Researcher: The target is a globin domain-containing protein: MTIDPTLIKSSFAAVEPHGSAVTAYFYTHLFEHNPDVRKLFAEHLNEQQDRLWAALGTLVNKLDDTDTVVNVLQGLGRRHAGYGALPEHFPAVGASLLAALAHFAGDAWTPETEASWTALYGVVTEVMSAALTEEAAG

The starting nanobody, numbered sequentially rather than by an antibody scheme, is: EVQLVESGGGLVQPGGSLRLSCAASGFTLSDHLMSWVRQAPGKGLEWIGRILKLNLISYNPSLKSLVTISRDNSKNTLYLQMNSLRAEDTATYYCARGFGTRRRYGYWGQGTTVTVSS

The two are predicted to dock like this:
């Protein structure tokens, strides 16, 4: 399973015009499927909406620069320790993120595109979970 | 029990090359983010690079042109290839499971010492 930067960037371009509708769909989906994580996000929701969109755009724009991507994700993981996030929360977040991207990407959401986003989110989970765990231990 | 054992250190002349090994036991190395980190005498920890489960590798920009990280899953071993070594590369080199930002957290090897001297 590999990350295809071309597929990620082209599908994100299809999603990007929908703006805040994407993050709204994401949070609706997340809270409907995982009501128990609502507390983690409710006190920070407006900040997290802005940060999620900016972080996603940054990751997509820097996809070819693995050093930058890992560094950004390390910082995000460390900050999530302050929010009380746990590594087991990331699978639910990933499922809802992929659902939102698929919904807004429309015909651009091919099996190959889904595989690339799934692989990218695997990297996100790996880096953020390791960073969060290390920060929480500190 | 989880163990990491570094080897391959020693004395090398400036301009030389060296390959370090990190043998992992008690876990599957390819299931974890792994890091190479070094500590020069009297200095703090300096990360060198990290390898992710999908073989994505992130390097310290200041060292990127001098080092290559690789992994041999059949031997459960991580490698650090270093080229064009300089006196300032004299350090103890560690592999770690995780980011390797704090020596006292996570699983670390005992280190292998590289001395670059004529």
């Amino acid at each position: 399973m590999t990350i295809d930067p071309t597929l990620i960037k082209s599908s994100f371009a299809a999603v990007e015009p929908h703006g805040s509708a994407v993050t709204a769909y994401f949070y609706t989906h997340l809270f409907e499927h995982n009501p128990d994580v609502r507390k983690l996000f409710a006190e920070h929701l407006n900040e997290q909406q802005d940060r999620l969109w900016a972080a996603l755009g940054t990751l997509v724009n820097k996809l070819d620069d693995t050093d930058t991507v890992v560094n950004v994700l390390q910082g995000l993981g460390r900050r999530h320790a302050g929010y009380g996030a746990l590594p087991e929360h990331f699978p639910a977040v990933g499922a809802s993120l992929l659902a939102a991207l698929a919904h807004f990407a429309g015909d651009a959401w091919t099996p190959e595109t889904e595989a690339s986003w799934t692989a990218l989110y695997g990297v996100v989970t790996e880096v953020m979970s390791a960073a969060l765990t290390e920060e929480a231990a500190g | 029990e989880v163990q990491l054992v570094e080897s391959g250190g020693g004395l090398v002349q400036p301009g030389g090359s060296l390959r370090l090994s990190c043998a992992a036991s008690g876990f599957t190395l390819s299931d974890h983010l792994m890091s190479w980190v070094r500590q020069a005498p009297g200095k703090g920890l300096e990360w060198i690079g990290r390898i992710l489960k999908l073989n994505l590798i992130s390097y310290n920009p200041s060292l990127k042109s001098l080092v290559t990280i690789s992994r041999d899953n059949s031997k459960n071993t991580l490698y650090l290839q270093m080229n064009s070594l300089r006196a300032e590369d004299t350090a103890t080199y560690y592999c770690a499971r995780g980011f390797g930002t704090r020596r006292r957290y996570g699983y670390w090897g005992q280190g292998t010492t590289v001395t670059v001297s004529s």

Modeller: The structures and every rise or fall in binding are computed predictions, unconfirmed by measurement.

Researcher: What does H32Y/F99S do to the nanobody?

Modeller: Predicted affinity is much lower, so the starting design remains the template. In CDR3, F99 lies against target Q74, V127, A130 and A131, whereas H32 in CDR1 only grazes target E126. The mutant has no reliable bound structure. Losing the phenyl ring is a plausible cause, but the two substitutions are not separated.

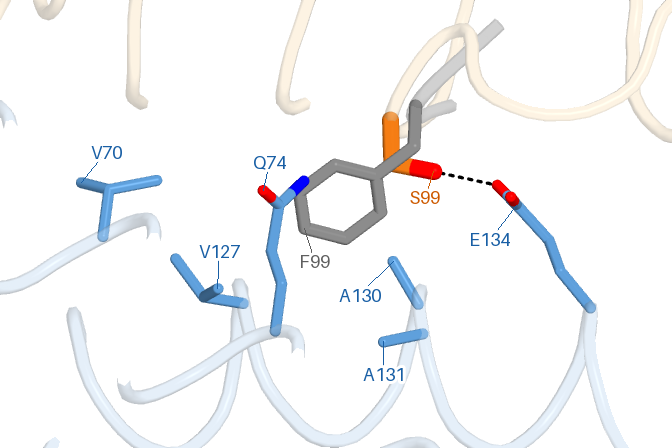
F99S near target Q74, V127, A130 and A131, with the old side chain gray, the new one orange and target residues blue. These views use one predicted model apiece and draw its polar contacts as dashes; the text goes by what most predictions agree on, which may be fewer bonds.

Researcher: What about K53H, in CDR2?

Modeller: It lowers predicted affinity sharply. K53 rests against target E126 and hydrogen-bonds to it through its own backbone. The mutant cannot be placed with confidence, so I can only infer that a flexible, positive lysine suits that glutamate better than a mostly neutral ring.

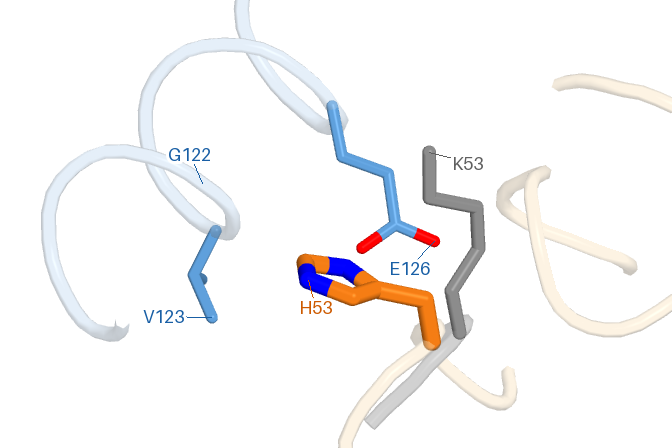
K53H beside target G122, V123 and E126.

Researcher: And L33I/F99R?

Modeller: Predicted affinity is far lower. Binder L33 normally contacts target E126 and V127, but no dependable complex emerges here. Isoleucine branches closer to the backbone, and arginine brings charge to F99's largely nonpolar patch. Either could be responsible.

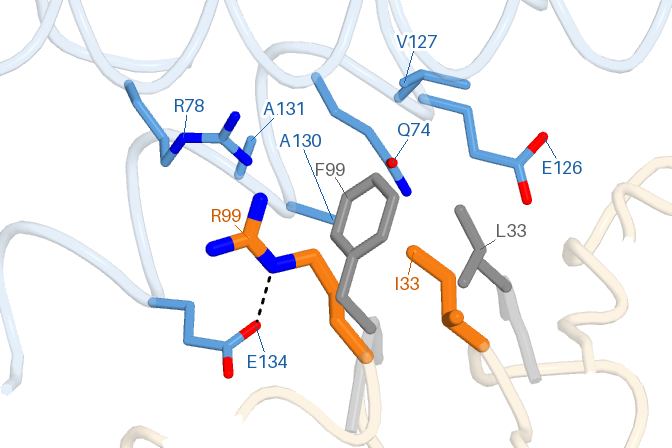
L33I/F99R with target Q74, R78, E126, V127 and A130.

Researcher: How does F99Y fare alone?

Modeller: Its predicted affinity is much lower. Tyrosine adds just a hydroxyl, yet the binding mode becomes uncertain. Perhaps the surface around target V127, A130 and A131 offers that group neither room nor a partner.

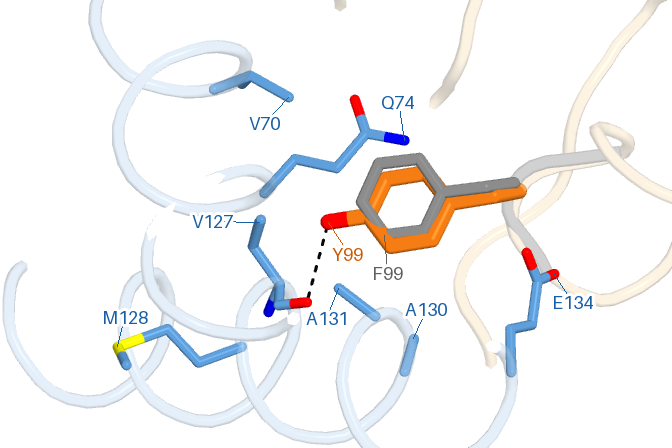
F99Y among target Q74, V127, M128, A130 and A131.

Researcher: What happens with R102K?

Modeller: Predicted affinity is higher, and this mutant becomes the template. Arginine touches target G138 and hydrogen-bonds to its backbone. Lysine keeps both interactions and adds a bond to the backbone of target E134. Its compact charged tip may fit better among the carbonyls where the helix ends.

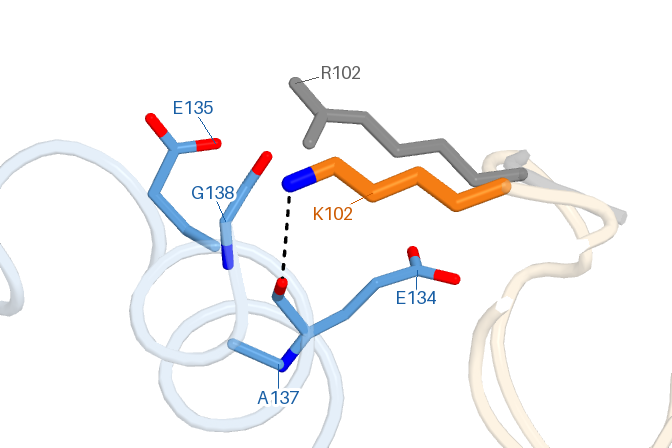
R102K near target E134, A137 and G138.

Researcher: And F99V on that template?

Modeller: Predicted affinity drops a long way. There is no trustworthy pose to inspect, but valine is probably too short to span target Q74, V127, A130 and A131 as phenylalanine does. Being hydrophobic seems insufficient.

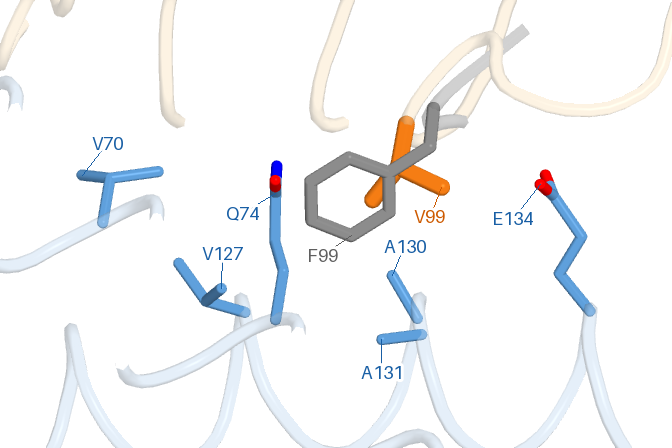
F99V with target Q74, V127, A130 and A131.

Researcher: What comes of I57T/T101E?

Modeller: Higher predicted affinity, so both substitutions join the template. Binder position 57 only brushes target T66 and D67, before and after. T101 hydrogen-bonds to target E134 through both backbone and side chain. E101 keeps the backbone bond and gains a hydrogen bond to target Q74 and a salt bridge with target R78, though it sits near E134's like charge. Binder L54 also gains contact with target I3. The new polar pairings plausibly outweigh the repulsion, but neither substitution is tested alone.

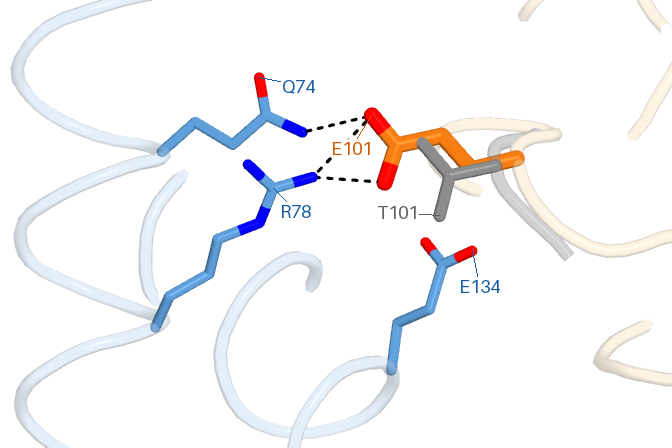
T101E with target Q74, R78 and E134.

Researcher: How about Y105H?

Modeller: Predicted affinity rises, and H105 is carried forward. Tyrosine lies against target A137 and G138, bonding to the G138 backbone. Histidine keeps that bond, shifts its packing to target E134 and bonds to that backbone too. The smaller polar ring seems better placed to engage the helix end.

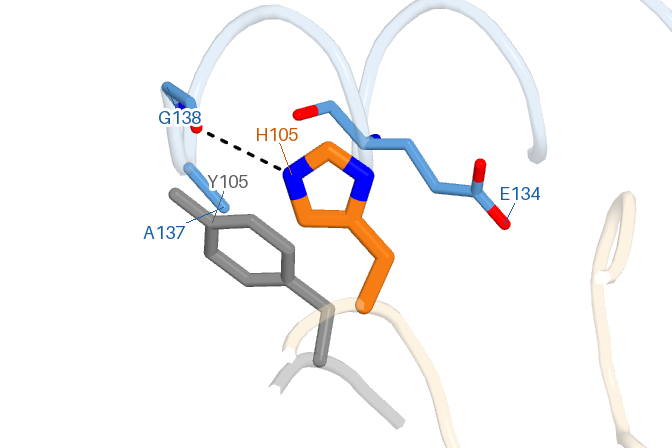
Y105H beside target E134, A137 and G138.

Researcher: What does L33Y/R104L give?

Modeller: Much lower predicted affinity. In the template, L33 contacts target E126 and V127, with its backbone bonded to E126, while binder R104 bonds to the backbone of target G138. The mutant has no convincing placement. Tyrosine may crowd the helix, and leucine's side chain cannot hydrogen-bond, but their effects are entangled.

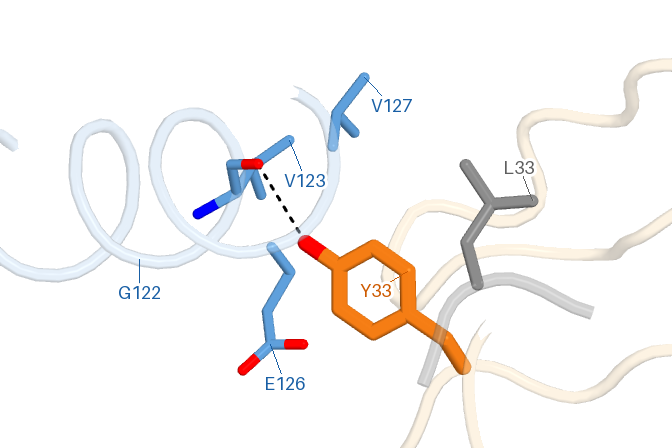
L33Y near target V123, E126 and V127.

Researcher: And F99L/H105G?

Modeller: Predicted affinity falls steeply. L99 still reaches target Q74, A130 and A131 but loses V127 and E134. G105 gives up histidine's hydrogen bonds and merely skims target A137. Among other shifts, binder R104 loses its bond to target G138, while binder R50 gains one to target Q74. Both substitutions thin the CDR3 contacts, so both may contribute.

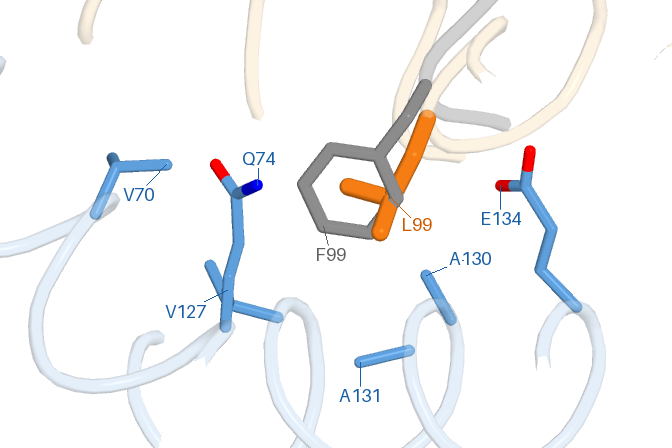
F99L with target Q74, V127, A130, A131 and E134.

Researcher: What about L33K by itself?

Modeller: Predicted affinity is far lower. With no reliable pose, the new contacts are unknown. Target E126 might look like a partner for lysine, but leucine's nonpolar fit against E126 and V127 probably matters more than a possible charge pair.

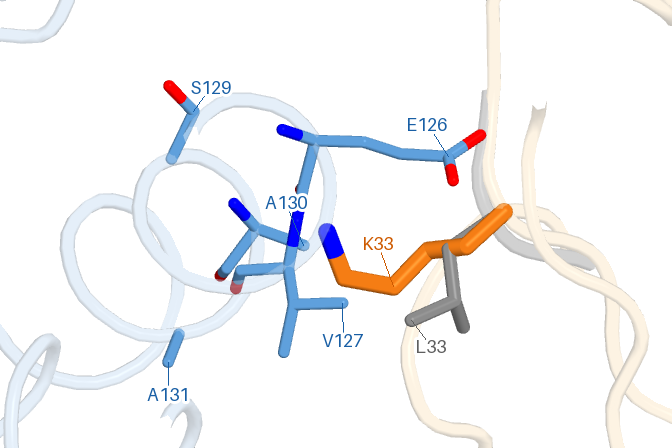
L33K laid onto the template's pose, near target E126, V127 and A130.

Researcher: How does F99L/R103P compare with the template?

Modeller: It is much lower in predicted affinity. Here L99 retains target Q74, A130, A131 and E134 but again misses V127. Binder L52 and S58 shift partners, and L54 loses target I3. Position 103 has no persistent target contact as either residue, although proline could distort CDR3, so leucine cannot take all the blame.

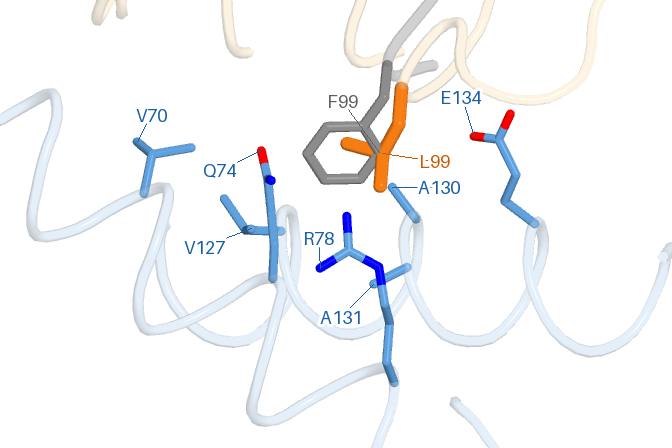
F99L among target Q74, R78, V127, A131 and E134.

Researcher: And L54V?

Modeller: Predicted affinity is lower. Leucine sits against target I3 and V123, whereas valine scarcely reaches V123 and E126. Binder L33 also loses its packing against target E126 and V127, despite new contacts elsewhere in CDR2. Leucine's extra length may help seat both loops.

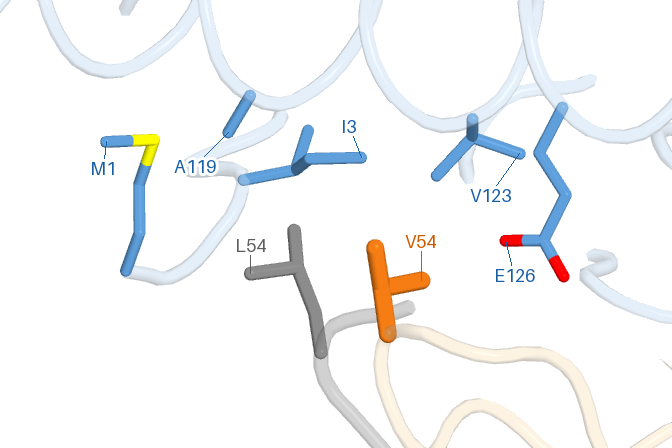
L54V near target I3, V123 and E126.

Researcher: What is the effect of H105W?

Modeller: It lowers predicted affinity. Tryptophan covers target E134, A137 and G138 but lacks histidine's hydrogen bonds to the target backbone. Together with the tyrosine comparison, this suggests those bonds count for more than ring area.

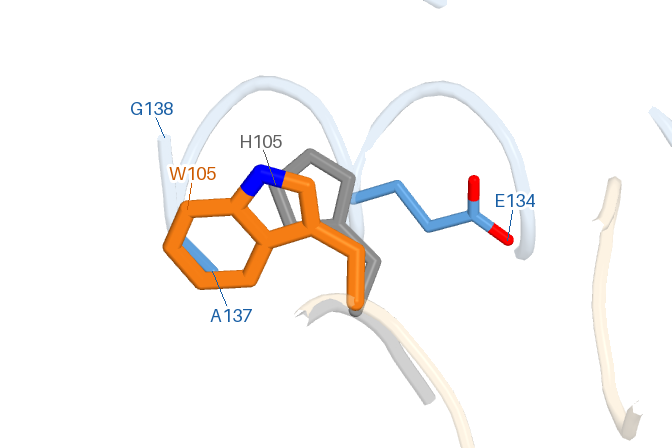
H105W beside target E134, A137 and G138.

Researcher: And L33H/R104H?

Modeller: Predicted affinity comes out far lower. No bound arrangement is dependable. H33 puts a polar ring where leucine meets target V127, and H104 may be too short for arginine's bond to target G138. The pair does not show which matters more.

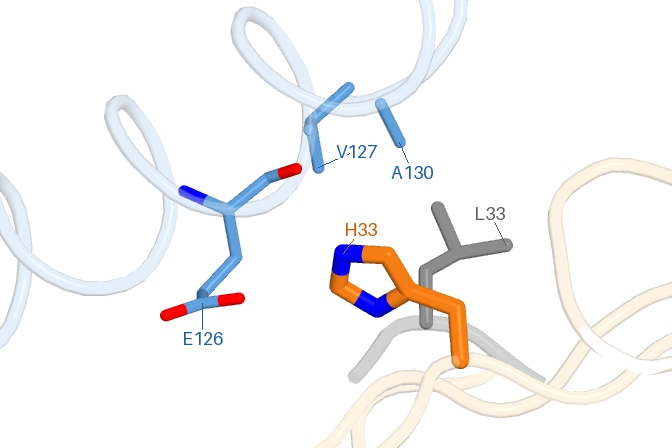
L33H with target E126, V127 and A130.

Researcher: What does G98H do?

Modeller: It makes predicted affinity much lower. G98 hardly meets target E134 and the mutant's pose is uncertain, so contacts do not explain this. Glycine may allow a backbone shape or close fit that positions neighbouring F99.

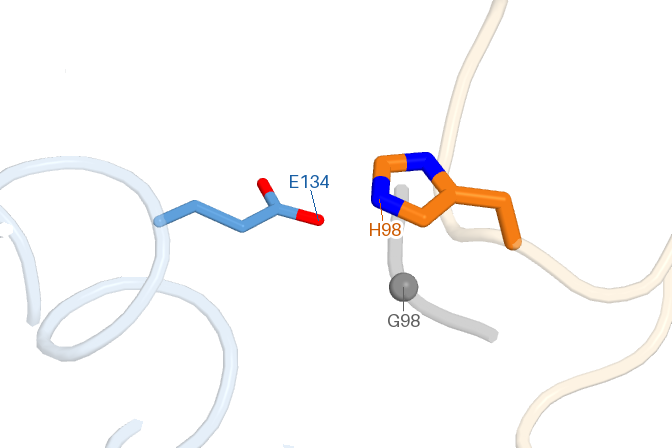
G98H near target E134.

Researcher: How about F99H?

Modeller: Predicted affinity is far lower. Yet histidine still contacts target Q74, V127, A130 and A131, keeps its backbone bond to E134 and adds a bond to the V127 backbone. It loses packing against E134, and among other shifts binder L52 and L54 lose target V70 and I3, respectively. These changes hardly explain the size of the drop. Burying a smaller, polar ring may cost more than the new bond repays.

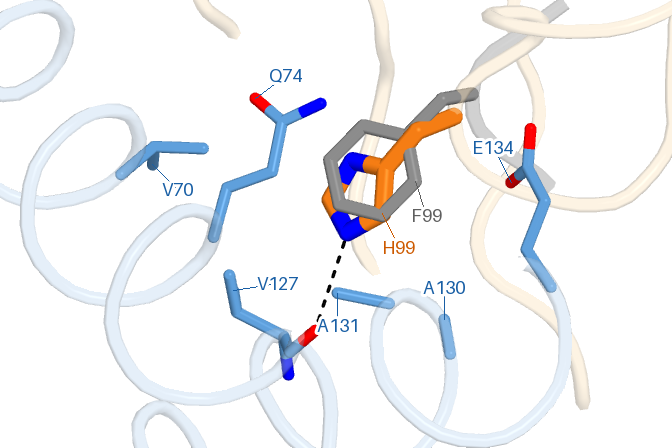
F99H among target Q74, V127, A130, A131 and E134.

Researcher: Which design is best overall?

Modeller: The template carrying I57T/T101E/R102K/Y105H. Its predicted affinity is much higher than the starting design's, and its modelled interface is moderately confident. Its sequence is: EVQLVESGGGLVQPGGSLRLSCAASGFTLSDHLMSWVRQAPGKGLEWIGRILKLNLTSYNPSLKSLVTISRDNSKNTLYLQMNSLRAEDTATYYCARGFGEKRRHGYWGQGTTVTVSS

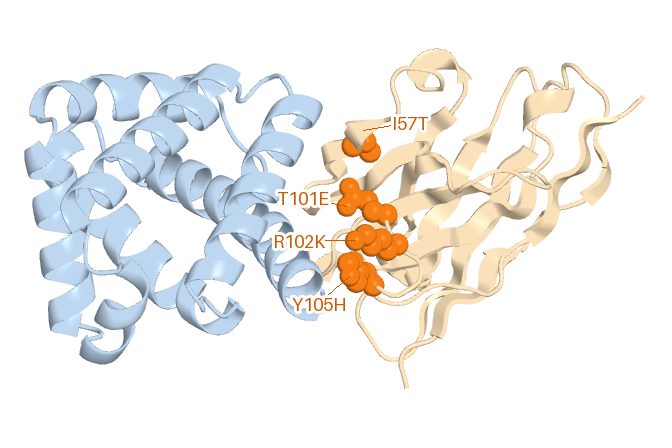
The whole final complex, with the target pale blue, the binder pale orange and side chains that differ from the start as orange spheres.

Researcher: What does this target want from a binder?

Modeller: The predictions favor closely fitted nonpolar side chains along its helices. Binder F99 covers target Q74, V127, A130 and A131, L33 meets target E126 and V127, and L54 reaches target I3 and V123. Binder L52 and L56 extend that surface, and S58 and K64 pair with target D67, though these four are never varied.

Around this core, they favor polar partners: lysine at 53 beside target E126, histidine at 105 for the backbone of target E134 and G138, and glutamate at 101 facing target Q74 and R78, supported only together with T57. Binder R104 also bonds to target G138. Lysine is preferred to arginine at 102, although its contacts do not persist in the final model.

They argue against smaller or more polar replacements for F99, even tyrosine, and against lysine at 33, histidine at 53, shortening L54, tryptophan at 105 or a bulky replacement for G98.